# Fitting a nanobody to a putative quinol monooxygenase

How does a binder cover a greasy surface when charged groups lie right beside it? That was the problem posed by this site on a putative quinol monooxygenase from Sphingomonadaceae. Its helices and strands offered leucine, methionine and aromatic side chains, which favor burial, next to acids and an arginine, which need water or a polar partner.

The target sequence: MPDLQHGSIATLIEFTVDVARLDEFLAYMAEVAPGTRSFAGNLGFWTYADPENPAHVVHHVAWDSLASQLRYMEWRESTGVFDMIRSFIIEGPQLTYWQLTDIY

The starting nanobody: DVQLVESGGGVVQPGGSLRLSCVASGYTFRGLIMGWYRQAPGKEREKVAHIFLRGLTDYADSAKGRFTISRDESKNTVYLQMNSLRPEDTAAYYCRAFDLDRFLFYWGQGTLVTVSS

Residues are numbered sequentially along each chain, not by an antibody convention. Every structure and every effect on binding here was computed, not measured.

At the start, the nanobody's CDR2 lay against target Leu66, Leu70 and Tyr97, while CDR3 reached from target Met73 and Glu74 to Arg86 and Leu95. Each candidate was built on the best design so far, the current lead, and compared with it.

## 1. R102T

We began in CDR3, where binder Arg102 only grazed target Arg86. As a result of R102T, predicted affinity decreased. No reliable pose emerged, and so slight an original contact did not explain the loss. Arginine stayed.

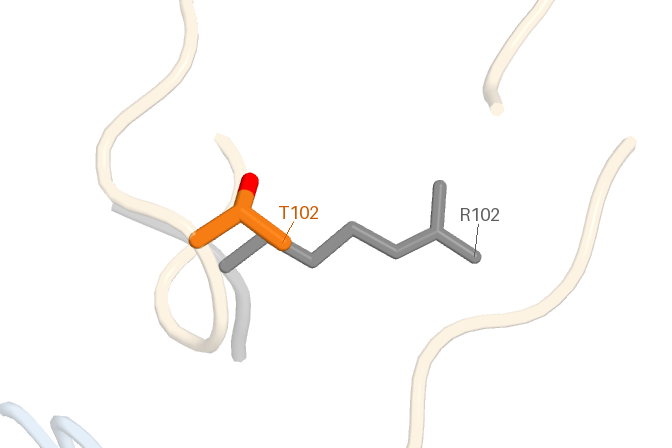
R102T, with no target residue near enough to draw; close-ups show the old side chain in gray, the new in orange and target residues in blue. Dashes in these pictures mark polar contacts in a single prediction; the discussion ignores those that don't recur across predictions.

## 2. L104K

Nearby in CDR3, binder Leu104 rested against target Arg86. The L104K variant was predicted to bind far more strongly, and it became the current lead.

The lysine formed a salt bridge with target Asp83, plausibly a better use of this charged patch than a leucine could make. The pose also shifted. Binder Arg30 reached target Gly92 and Pro93, while binder Arg96 lost its bridge to target Glu77 and backbone hydrogen bonds to target Tyr97 and Arg86 disappeared.

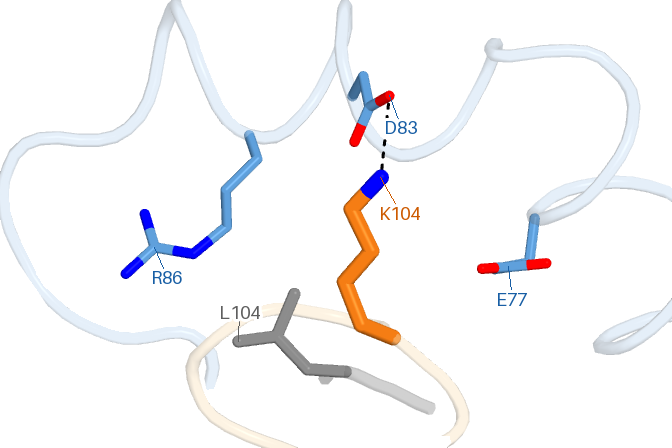
L104K with target Glu77, Asp83 and Arg86.

## 3. F105A

Next door, binder Phe105 lay across target Leu70, Met73, Glu74 and Glu77. Relative to the current lead, F105A greatly weakened the predicted association. The complex could not be modelled with confidence. Presumably a methyl group could not replace a ring spanning that helical surface, and phenylalanine was retained.

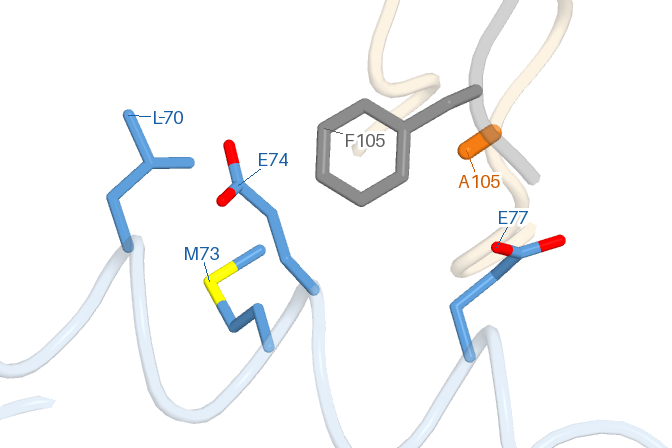
F105A with target Leu70, Met73, Glu74 and Glu77.

## 4. D58K

In CDR2, binder Asp58 touched target Ala67. Reversing its charge with D58K gave what was probably a much worse binder, and the mutation was dropped.

The lysine found no lasting partner. Binder Lys47 gained a salt bridge to target Glu74, but binder Leu56 left target Leu66, and binder Arg30 stopped packing on target Gly92 and Pro93. The cost may have come from this wider rearrangement.

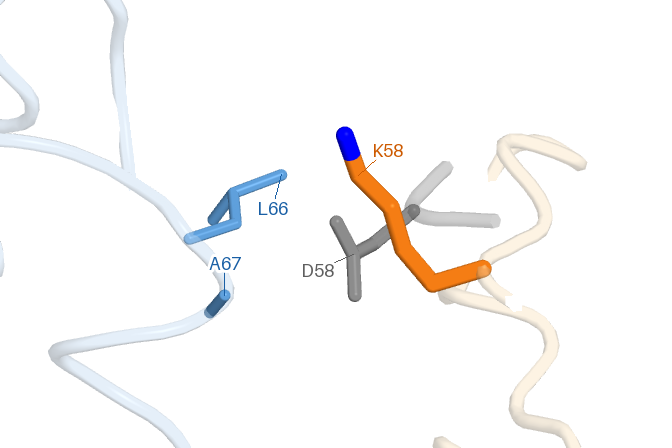
D58K with target Leu66 and Ala67.

## 5. F105Y

F105Y added a hydroxyl to the binder ring that covered target Leu70, Met73, Glu74 and Glu77. In this binder, the mutation sharply reduced predicted binding and left no trustworthy pose. Being aromatic was apparently not enough, perhaps because the hydroxyl was hard to accommodate. The current lead stood.

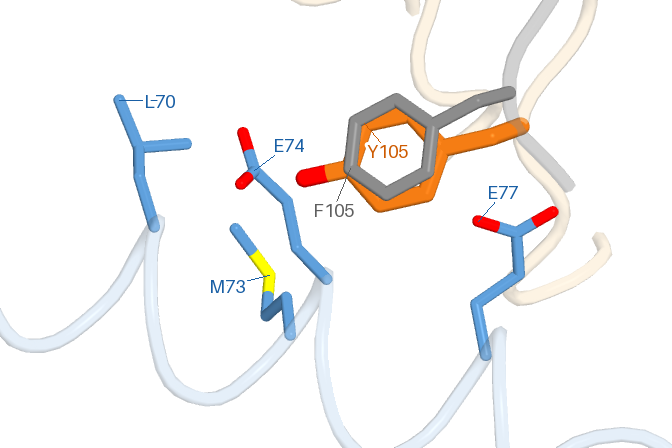
F105Y with target Leu70, Met73, Glu74 and Glu77.

## 6. F52Y

What about the same substitution in CDR2, where binder Phe52 packed against target Leu66 and Tyr97? Probably, F52Y left the binder holding the target far less tightly, and it was set aside.

The tyrosine kept target Leu66 but lost Tyr97, and binder Arg30 let go of target Gly92 and Pro93. A new salt bridge from binder Lys104 to target Glu77 did not compensate. In this background, the hydroxyl seemed to unsettle the fit.

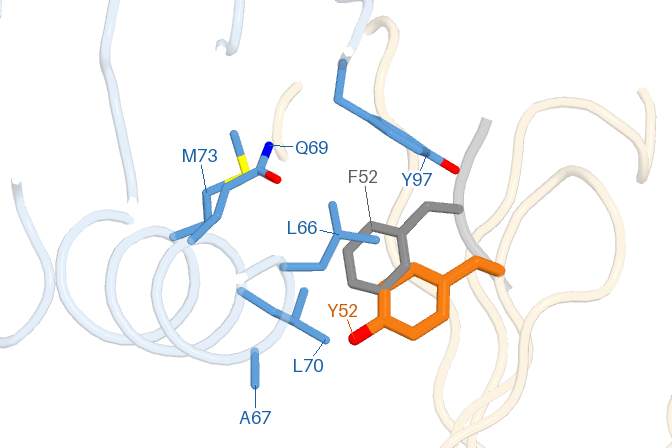
F52Y with target Leu66, Ala67, Gln69, Leu70, Met73 and Tyr97.

## 7. F52M

F52M replaced that same binder ring, lying against target Leu66 and Tyr97, with a flexible chain. As a result, predicted affinity fell, and the current lead was unchanged. Methionine reached both partners, so the contacts alone did not explain the drop. A flat, rigid ring may simply have fitted better.

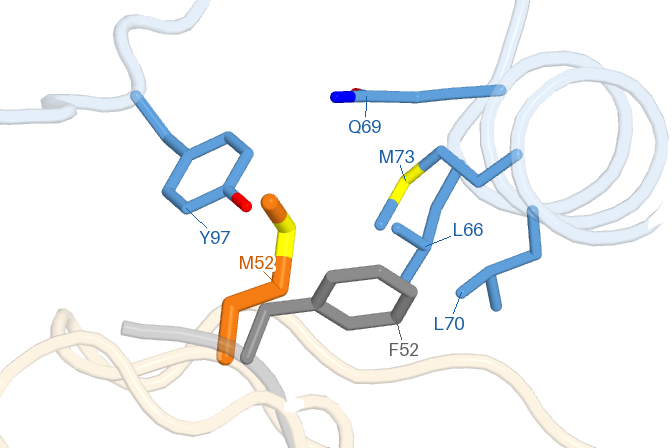
F52M with target Leu66, Gln69, Leu70, Met73 and Tyr97.

## 8. K104R and F105R

This candidate combined K104R, at the binder's salt bridge to target Asp83, with F105R, at the ring over target Leu70, Met73, Glu74 and Glu77. Its modelled binding was weaker than that of the current lead, so neither mutation was kept.

Binder Arg104 still paired with target Asp83, but sat close to the like charge of target Arg86. In a shifted pose, binder Arg105 bridged to target Glu77 and hydrogen-bonded to the Glu74 backbone, while giving up Leu70 and Met73. Either repulsion or lost hydrophobic packing could have been responsible.

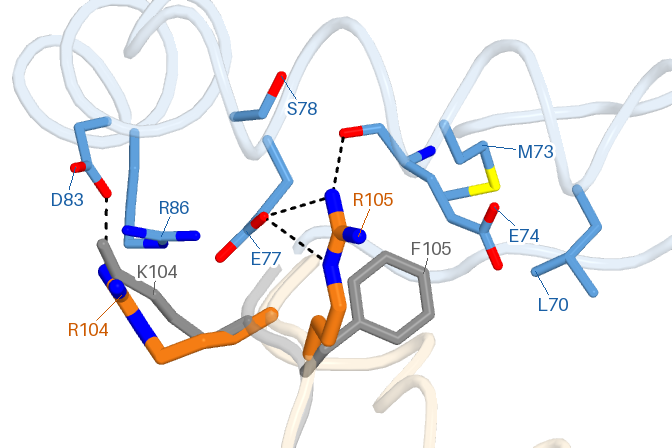
K104R and F105R with target Leu70, Met73, Glu74, Glu77, Ser78, Asp83 and Arg86.

## 9. D101L

Binder Asp101, in CDR3, made a backbone hydrogen bond with target Arg86. Relative to the current lead, D101L weakened the predicted association and was discarded. The hydrogen bond survived, but binder Arg30 lost its hold on target Gly92 and Pro93. Nothing at the mutated position clearly accounted for the result.

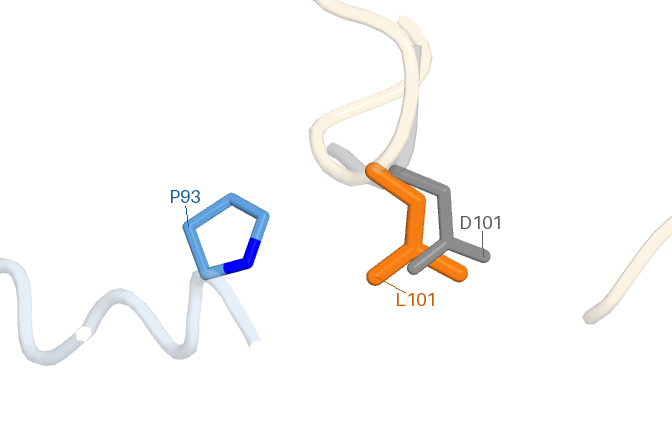
D101L with target Pro93.

## 10. F52Y and F103L

Here F52Y, at the binder's contact with target Leu66 and Tyr97, was paired with F103L, whose original ring touched target Phe82 and Pro93. The result was probably a better binder, and both mutations entered the current lead.

This time binder Tyr52 kept both partners and hydrogen-bonded to the backbone of target Leu66. Binder Leu103 packed against target Phe82 and Arg86, and binder Asp101 gained a salt bridge to that arginine. Since F52Y alone had fared so poorly, its effect appeared to depend on context. The smaller leucine may have let both loops settle, though F103L was not tested alone.

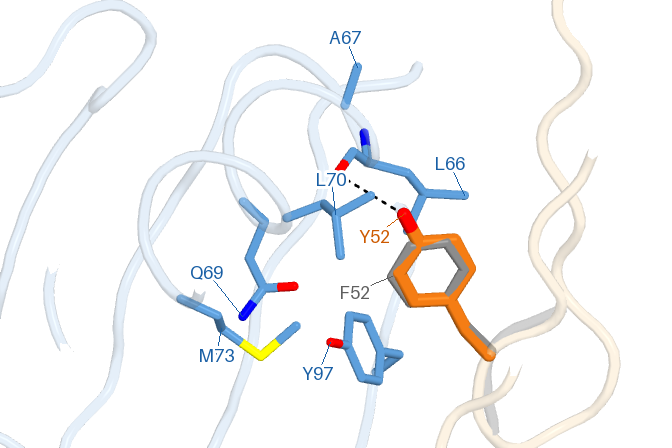
F52Y with target Leu66, Ala67, Gln69, Leu70, Met73 and Tyr97.

## 11. F105Y

F105Y was then tried in the new background, where binder Phe105 still covered target Leu70, Met73, Glu74 and Glu77. In this binder, it greatly reduced predicted binding, and phenylalanine stayed.

The tyrosine hydrogen-bonded to the backbone of target Leu70, but no longer packed against Leu70 or Glu77. Binder Leu53 and Leu56 also lost packing. The hydrogen bond seems to have been a poor exchange for a well-seated ring.

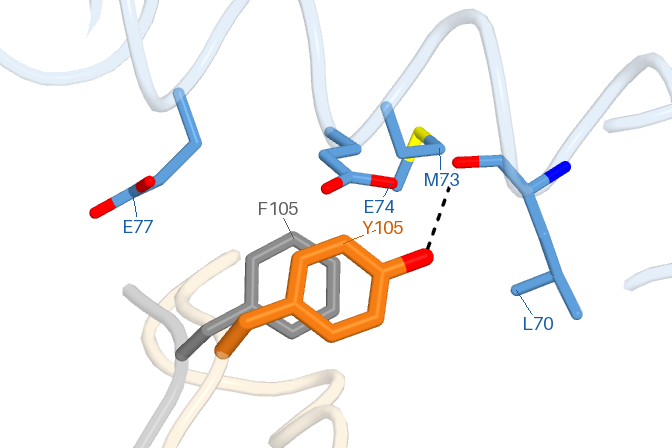
F105Y with target Leu70, Met73, Glu74 and Glu77.

## 12. R54G

Back in CDR2, binder Arg54 leaned on target Trp98, and R54G removed its side chain. Probably, this left the binder gripping the target more tightly, and it was carried into the current lead.

The glycine made no persistent contact, and binder Leu56 lost target Tyr97, so contacts did not explain the gain. Glycine may have eased the loop's turn, or shed a charge that had no partner.

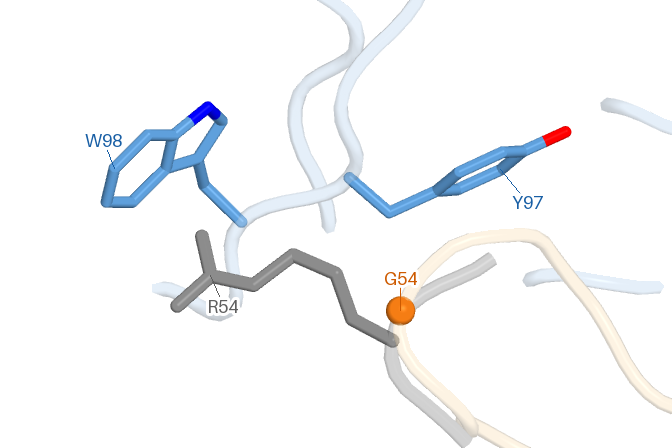
R54G with target Tyr97 and Trp98.

## 13. L56M

Binder Leu56, in the same loop, packed against target Leu66. With L56M, predicted affinity held about level, and leucine remained. Methionine kept that contact and extended to target Tyr97, Trp98 and Gln99. Perhaps ordering a flexible side chain cost about as much as the extra packing returned.

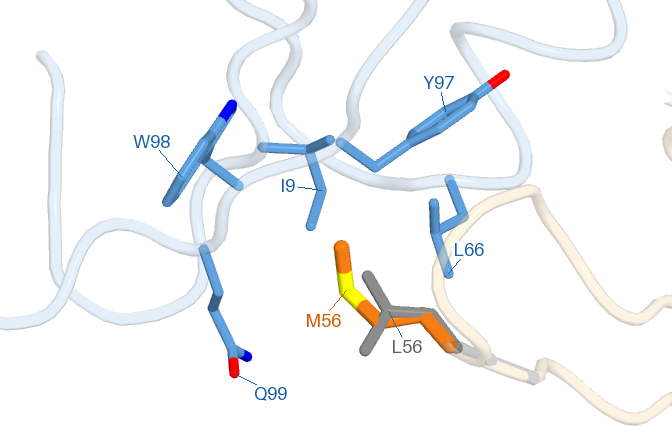
L56M with target Ile9, Leu66, Tyr97, Trp98 and Gln99.

## 14. L56V and R96H

L56V shortened the binder side chain on target Leu66, while R96H replaced the CDR3 arginine that packed against target Glu74 and formed a salt bridge with it. This variant's computed binding was far weaker than that of the current lead, and it was not adopted.

Valine still touched target Leu66. Histidine, shorter and mostly neutral, touched target Glu74 without the bridge. Binder Lys104 also lost target Asp83, and contacts with target Arg86 fell away. The disrupted charge pairing was a plausible cause, but the mutations were not separated.

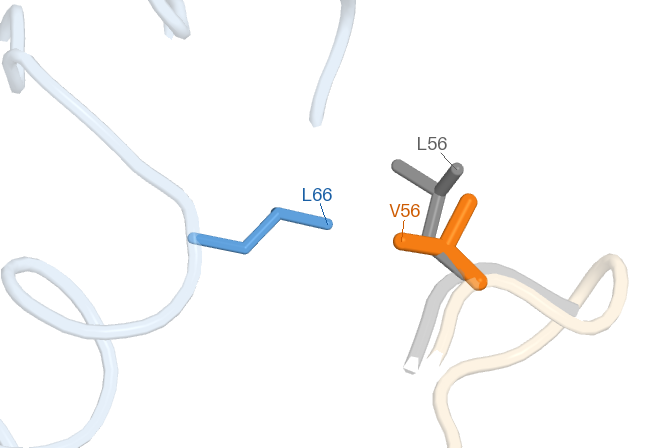
L56V with target Leu66, the old binder laid onto the new pose.

## 15. Y52F

Y52F removed the hydroxyl from binder Tyr52, which packed against target Leu66 and Tyr97 and hydrogen-bonded to the Leu66 backbone. Relative to the current lead, it barely altered the predicted association, so tyrosine stayed.

Phenylalanine lost the hydrogen bond, kept the packing and added target Leu70. This suggested that the ring mattered more than the hydroxyl in this background.

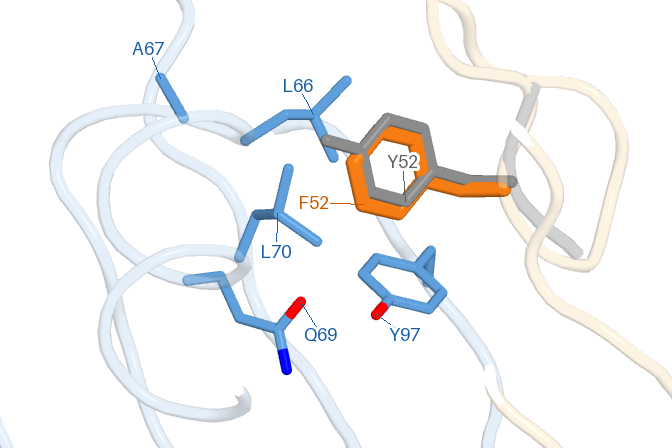
Y52F with target Leu66, Ala67, Gln69, Leu70 and Tyr97.

## 16. D101T and F105L

D101T changed the binder aspartate that held target Arg86 by a salt bridge and a backbone hydrogen bond. F105L changed the ring over target Leu70, Met73, Glu74 and Glu77. Together they made what was probably a far worse binder, and both were dropped.

The pose moved, leaving threonine just brushing target Pro93 and leucine touching only target Glu77. The latter fitted the apparent need for phenylalanine here, although the lost hold on target Arg86 could also have contributed.

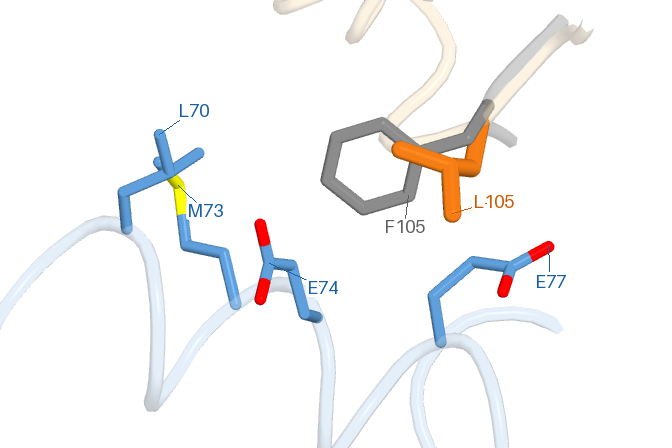
F105L with target Leu70, Met73, Glu74 and Glu77.

## 17. D101W

D101W put a large aromatic side chain in place of binder Asp101, the partner of target Arg86. In this binder, the mutation left predicted binding about the same, and aspartate was retained.

Tryptophan kept the backbone hydrogen bond and packed against target Arg86 and Gly92. That packing may have offset the lost salt bridge.

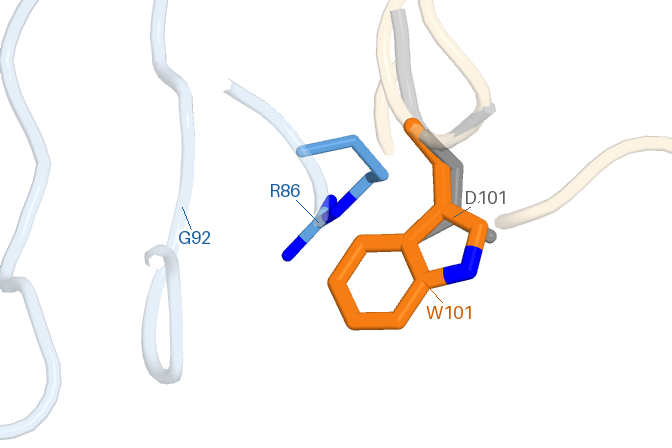
D101W with target Arg86 and Gly92.

## 18. H50G

Binder His50, in CDR2, packed against target Leu70. Probably, H50G left the binder holding the target about as tightly, and it was not carried forward. Glycine made no steady contact, which suggested that the histidine's packing had contributed little.

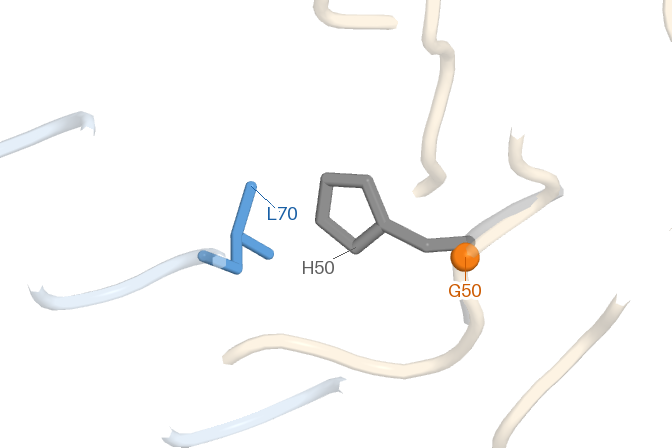
H50G with target Leu70.

## What the target appeared to want

The best design was candidate 12, carrying F52Y, R54G, F103L and L104K. It was predicted to bind far better than the starting nanobody, with a confidently modelled interface.

Its sequence: DVQLVESGGGVVQPGGSLRLSCVASGYTFRGLIMGWYRQAPGKEREKVAHIYLGGLTDYADSAKGRFTISRDESKNTVYLQMNSLRPEDTAAYYCRAFDLDRLKFYWGQGTLVTVSS

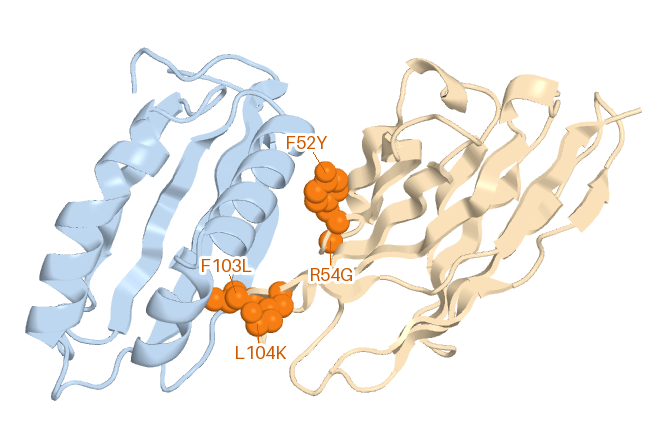
The whole final complex, with the target in pale blue, the binder in pale orange and side chains that differ from the start as orange spheres.

The predictions favored phenylalanine at binder position 105, covering target Leu70, Met73, Glu74 and Glu77. Every candidate that replaced it fared worse. They also favored an aromatic ring at binder position 52, against target Leu66 and Tyr97, with tyrosine tolerated only in designs that carried Leu103. That leucine packed against target Phe82 and Arg86.

Among the charges, the predictions most clearly favored binder Lys104 opposite target Asp83. Binder Arg96 opposite target Glu74 also looked worth keeping, though it was never changed alone. Target Arg86 accepted either aspartate or tryptophan at binder position 101.

Elsewhere on the binder, glycine was preferred to arginine at position 54, position 56 took leucine or methionine, and the side chain at position 50 seemed dispensable. The predictions argued against lysine at 58, threonine at 102 and, in the background tested, leucine at 101. Above all, they argued against trading the hydrophobic packing of binder Phe105 for a new polar bond.